A phenylalanine on one of the target's β-strands lies where the two halves of this interface meet. The starting minibinder reaches it from a strand, which pairs with the target's backbone, and from a helix, which lies across a largely hydrophobic surface. The target is a bacterial DUF488 domain-containing protein.

Target sequence: MDKIPDHCIKFIITRFPPKWLDISKYPGTFIVKALSPSQTLLLEYKQNNDWDWYMEEFKKEMQGMSMMATLKQLEDALRVGKDICLICYEKDYTRCHRSILGQYFQNKGFQWREL

Starting binder: NPAGERVEEIDVDVYEDDDGSILAVRTNYYRLLDPSGARYRRTSARRFRRRSPDESDAALEARAMAFLNRAWNRFWRDHAGIDLPDDDQ

That phenylalanine is the target's Phe30. Each trial makes substitutions in the parent, the best binder so far, and is compared with it. All structures and outcomes here are computed predictions, with no binding measurements behind them.

## Trial 1: Strand, helix and tail

D11M/L68M/D88G changes three regions. Asp11, on the binder's first strand, grazes target Lys33, Leu68 in the helix rests on target Ala69, and Asp88 in the tail has no lasting contact.

The variant ranks far lower. It cannot be placed on the target with confidence, so there are no contacts to show which substitution is responsible.

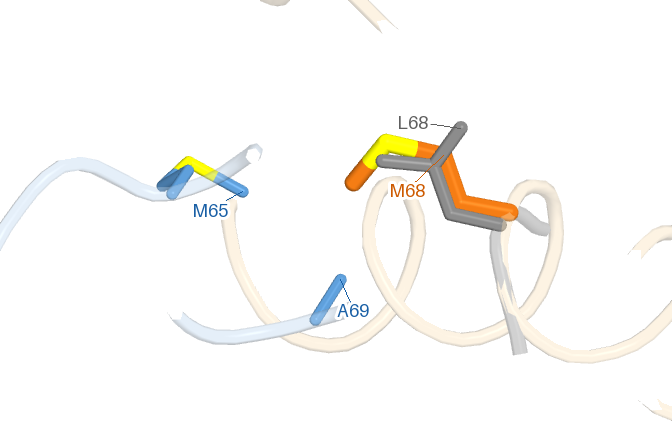
L68M near target Met65 and Ala69, with the old side chain in gray, the new one in orange and target residues in blue. Each close-up shows one of several predicted models, with close polar atoms joined by dashes; the text follows the consensus of the predictions, so the two can differ.

## Trial 2: Both ends of the helix

In V7P/E61R/A80L, the outgoing Val7 touches target Phe30, while Glu61 and Ala80, at opposite ends of the helix, touch target Met65 and Ile9 respectively.

This is a predicted gain, and it becomes the parent. Pro7 and Arg61 keep the same partners, and Leu80 reaches Phe30 as well as Ile9. Leucine may cover this hydrophobic patch better than alanine, but the credit cannot be divided among the three substitutions.

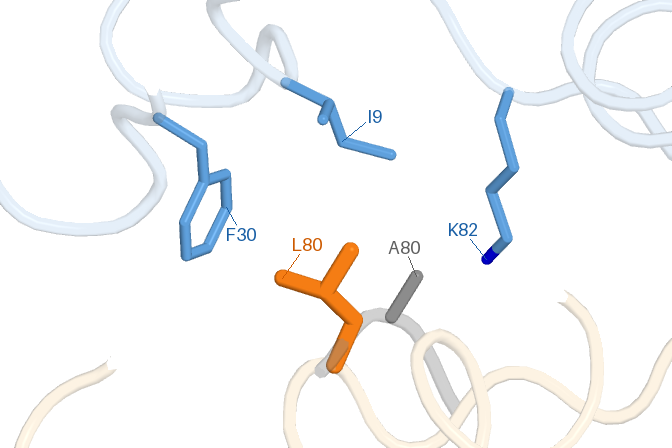
A80L beside target Ile9, Phe30 and Lys82.

## Trial 3: Position 17

D17Y replaces a first-strand aspartate that has no regular partner on the target.

The ranking is essentially unchanged, and the parent stays. Tyr17 finds no partner either, so its ring probably has little to contribute here.

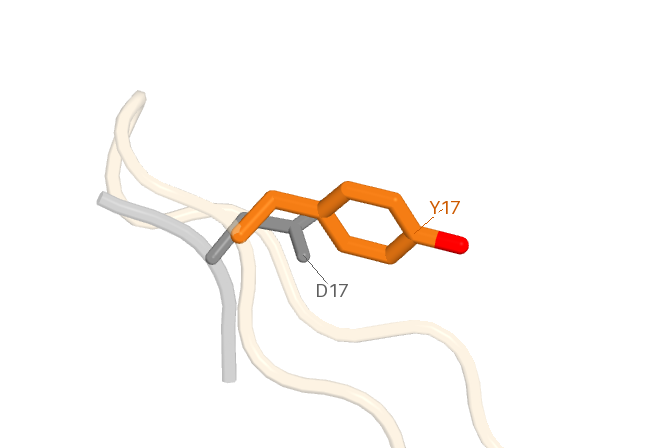
D17Y, with no target residue close enough to draw.

## Trial 4: Positions 9, 82 and 87

E9D/I82Y/D87K alters Glu9, which touches target Ile31 and forms a salt bridge with target Lys33. In the tail, Ile82 leans on target Lys82 and Asp87 brushes target Lys72.

A large predicted loss follows. Asp9 keeps the salt bridge and Tyr82 still meets Lys82, but Lys87 sits near the target's Arg79. Repulsion between those positive charges could contribute, though the other substitutions are not cleared.

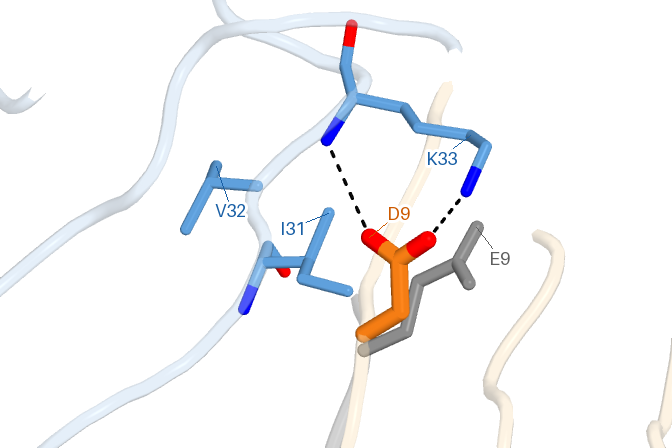
E9D beside target Ile31, Val32 and Lys33.

## Trial 5: Position 8

E8K reverses the charge of a strand residue that lies against target Ile23 and pairs its backbone with target Ile31.

The design ranks lower. Lys8 preserves both contacts, but the binder's Arg6 loses its hold on target Ile23, Ser24 and Tyr26. A second positive charge so close may push that arginine aside.

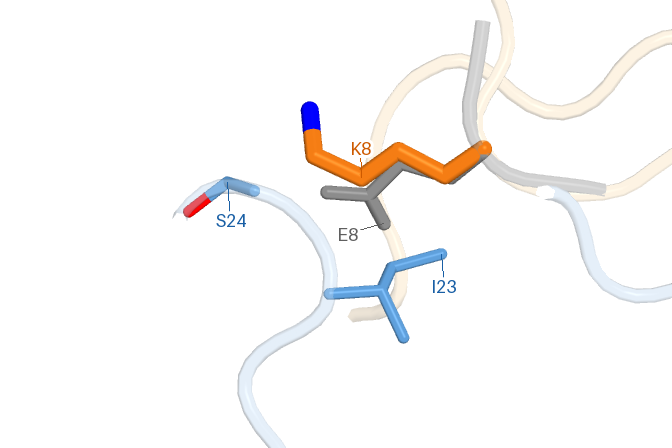
E8K next to target Ile23 and Ser24.

## Trial 6: Two strand positions

E8W/I10L replaces the same glutamate along with Ile10, which touches target Phe30 and also pairs with the backbone of Ile31.

The pair brings a predicted loss. Trp8 adds packing against Ile31, but Leu10 leaves Phe30, and the binder's Arg6 drops its hydrogen bond to target Tyr26. Either tryptophan's bulk or leucine's different branching could be the cost.

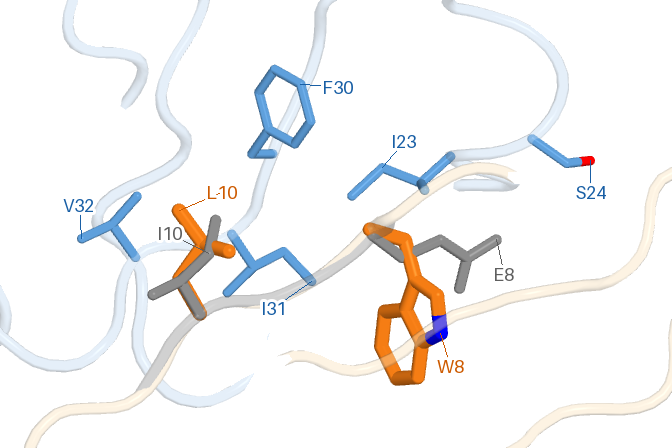
E8W/I10L among target Ile23, Ser24, Phe30, Ile31 and Val32.

## Trial 7: Position 10

I10Y changes only the isoleucine that contacts target Phe30 and Ile31.

It ranks below the parent. Tyr10 maintains the backbone pairing but, like leucine, loses Phe30. Isoleucine's compact, β-branched shape may simply fit this spot better than either.

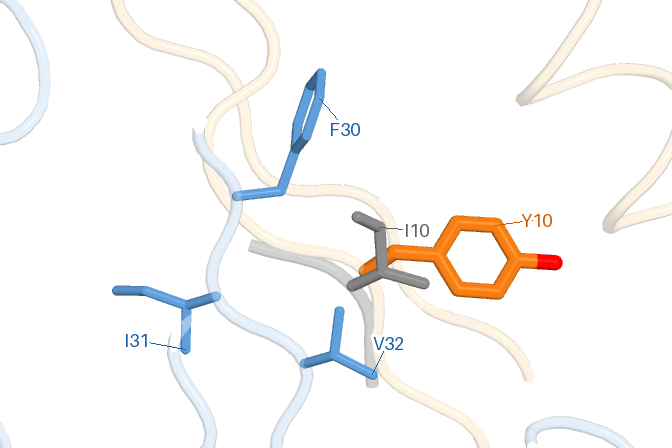
I10Y alongside target Phe30, Ile31 and Val32.

## Trial 8: Position 61

R61F puts an aromatic ring in place of the arginine resting on target Met65.

The result is a predicted loss. Phe61 touches both Met65 and Met68 of the target, while the binder's own Met65 loses target Met65 and its Trp72 loses target Val32. The ring may gain its contact at the expense of the helix's overall fit.

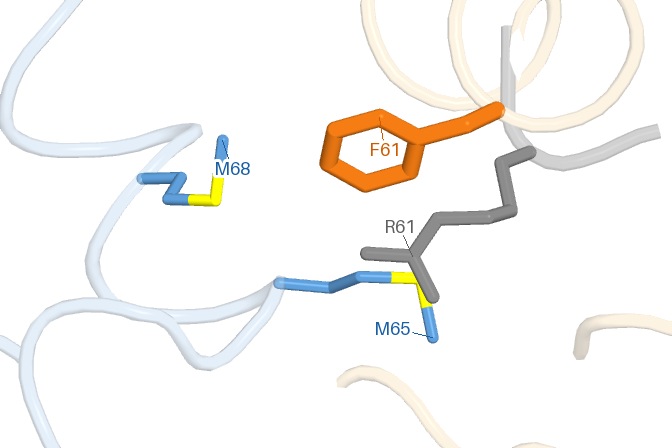
R61F against target Met65 and Met68.

## Trial 9: Three tryptophans

P7W/D11W/I22W enlarges Pro7, which lies on target Phe30, Asp11, which lies on target Lys33, and second-strand Ile22, which just reaches target Met65.

This variant ranks far lower and has no reliable bound structure. Crowding is a reasonable guess, but no single ring can be blamed.

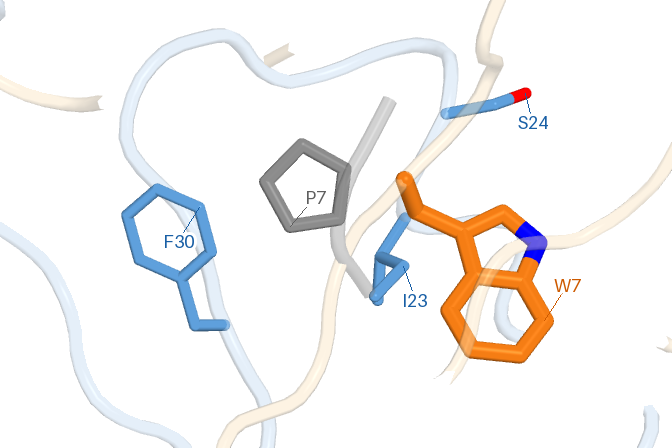
P7W near target Ile23, Ser24 and Phe30, with the variant laid onto the parent's pose.

## Trial 10: Positions 11 and 69

D11W/N69E replaces Asp11, beside target Lys33, and helix residue Asn69, which hydrogen-bonds to target Gln73.

The variant ranks about level with the parent, which is kept. Trp11 still touches Lys33, and Glu69 trades the hydrogen bond for packing on target Lys72. Tryptophan can apparently fit at position 11, so it is unlikely to explain trial 9 alone.

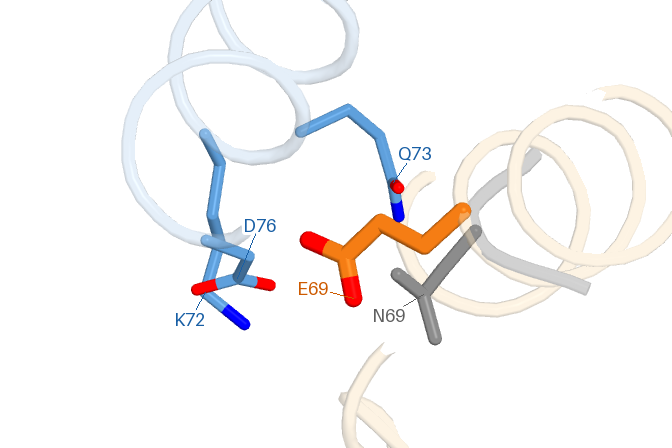
N69E near target Lys72, Gln73 and Asp76.

## Trial 11: Position 73

N73L changes a helix asparagine that makes only glancing contact with target Gln73.

The design ranks higher and takes over as parent. Leu73 is just as peripheral, although the binder's Trp76 now packs on Gln73. Leucine favors helices more than asparagine does, so it may steady the segment carrying Trp72 and Trp76.

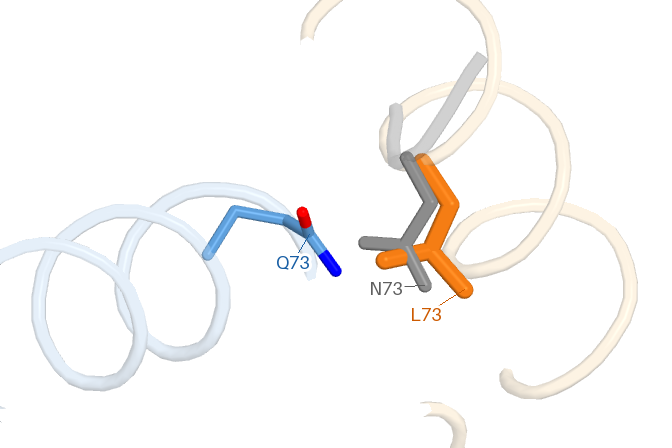
N73L beside target Gln73.

## Trial 12: Positions 8 and 26

E8L/R26V replaces Glu8, against target Ile23, and Arg26, a second-strand residue with no persistent target contact.

Together they give a predicted gain, and both are carried forward. Leu8 touches target Ile23 and Ser24 and keeps its backbone pairing, while the binder's Arg31 gains a salt bridge to target Asp22. A medium-sized, uncharged side chain plausibly suits Ile23 better than lysine or tryptophan. Val26 stays off the interface but could help by favoring the strand.

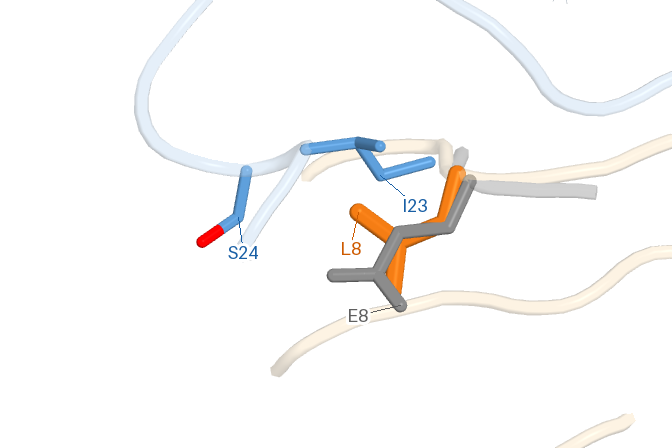
E8L against target Ile23 and Ser24.

## Trial 13: Positions 7, 22 and 68

P7K/I22V/L68K changes three nonpolar contacts: Pro7 on target Phe30, Ile22 on target Met65 and Leu68 on target Ala69.

The predicted loss is large. Lys7 still touches Phe30, the shorter Val22 falls away from Met65, and Lys68 swaps Ala69 for a hydrogen bond to target Thr70. The binder's Val12 and Val14 lose contacts too, suggesting a general loosening of the hydrophobic fit.

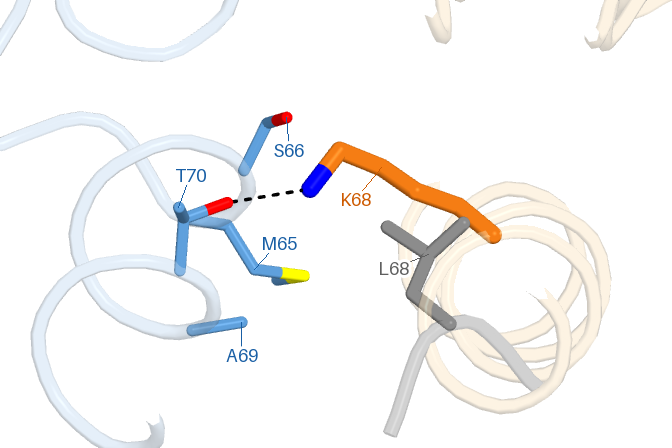
L68K among target Met65, Ser66, Ala69 and Thr70.

## Trial 14: Two glutamines

V12Q/L84Q replaces strand residue Val12, on target Ser66, and tail residue Leu84, which spans target Asp76, Ala77 and Val80.

The design ranks far below the parent. Gln12 hydrogen-bonds to target Ser66 and Thr70, but Gln84 makes no lasting contact, and the binder's Asp87 loses its salt bridge to target Lys72. The new hydrogen bonds probably cannot make up for the lost packing, though neither substitution is tested alone.

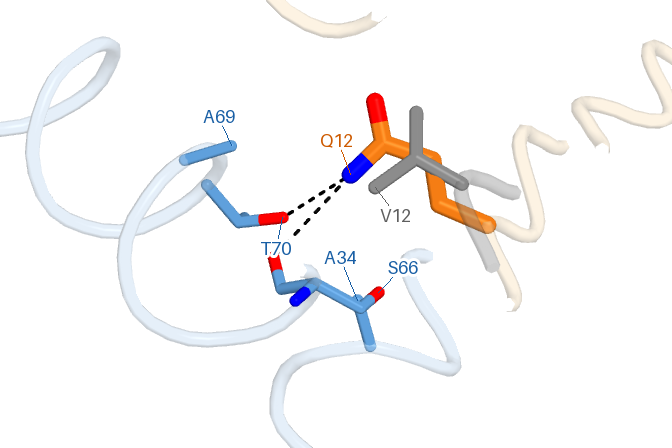
V12Q among target Ala34, Ser66, Ala69 and Thr70.

## Trial 15: Positions 12, 22 and 85

V12G/I22W/P85K changes Val12 on target Ser66, Ile22 on target Met65, and Pro85, which skims target Asp76 and Val80.

This combination ranks lower. Trp22 keeps Met65, but Gly12 hardly reaches the target and Lys85 has no stable contact. Glycine removes packing and favors strands poorly, making it a plausible contributor.

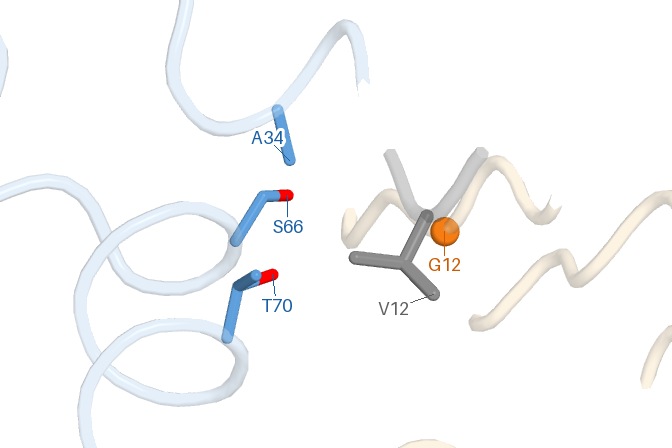
V12G near target Ala34, Ser66 and Thr70.

## Trial 16: Position 82

I82D puts a negative charge in place of the isoleucine lying against target Lys82.

On its own it causes a large predicted loss. Asp82 forms no salt bridge or other steady contact, and the binder's Arg6 and Pro7 lose target Ser24 and Phe30. The position seems to need nonpolar packing against the lysine's carbon chain, with a shape that isoleucine supplies.

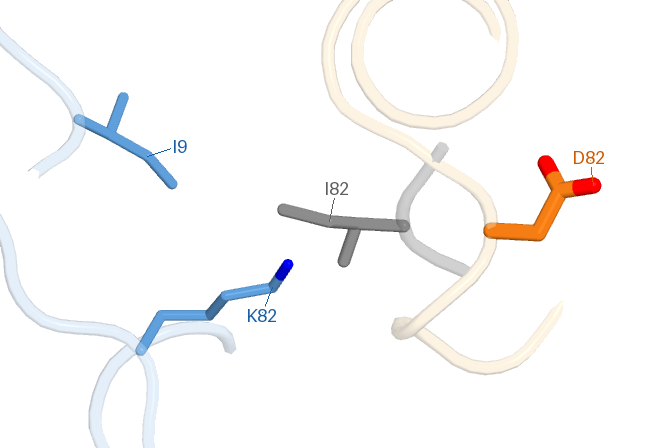
I82D near target Ile9 and Lys82.

## What the predictions favor

The best design comes from trial 12 and carries V7P/E8L/R26V/E61R/N73L/A80L. It ranks far higher than the start, and its predicted interface is confident.

Final binder: NPAGERPLEIDVDVYEDDDGSILAVVTNYYRLLDPSGARYRRTSARRFRRRSPDESDAALRARAMAFLNRAWLRFWRDHLGIDLPDDDQ

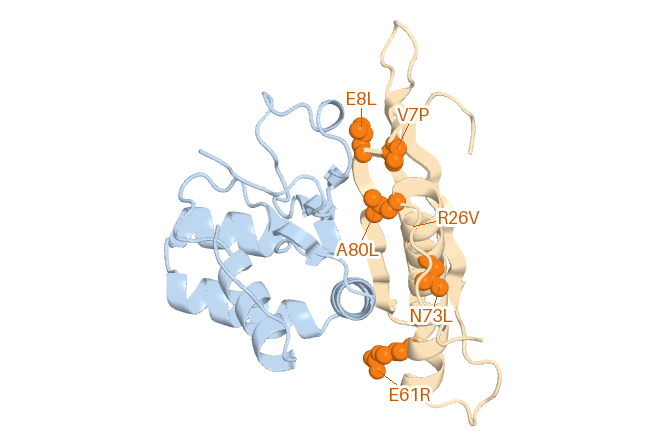
The final complex, with the target in pale blue, the binder in pale orange and side chains that differ from the start as orange spheres.

The predictions favor a binder strand paired with target Ile31, carrying leucine at position 8, isoleucine at 10 and valine at 12. Binder Pro7, Phe75 and Leu80 surround target Phe30, while binder Val14, Ile22 and Arg61 gather at target Met65. In the helix, Leu68 covers target Ala69, and Trp72 and Trp76, unchanged throughout, meet target Phe11 and Gln73. Leucine is preferred to asparagine between them, at position 73.

The tail is best left nonpolar at Ile82 and Leu84. Salt bridges complete the modelled interface, joining binder Glu9 to target Lys33, binder Arg31 and Arg39 to target Asp22, and binder Asp87 to target Lys72.

The single substitutions argue against lysine at position 8, tyrosine at 10, phenylalanine at 61 and, most strongly, aspartate at 82. The combined ones suggest avoiding trades of hydrophobic packing for polar groups, even where a new hydrogen bond appears.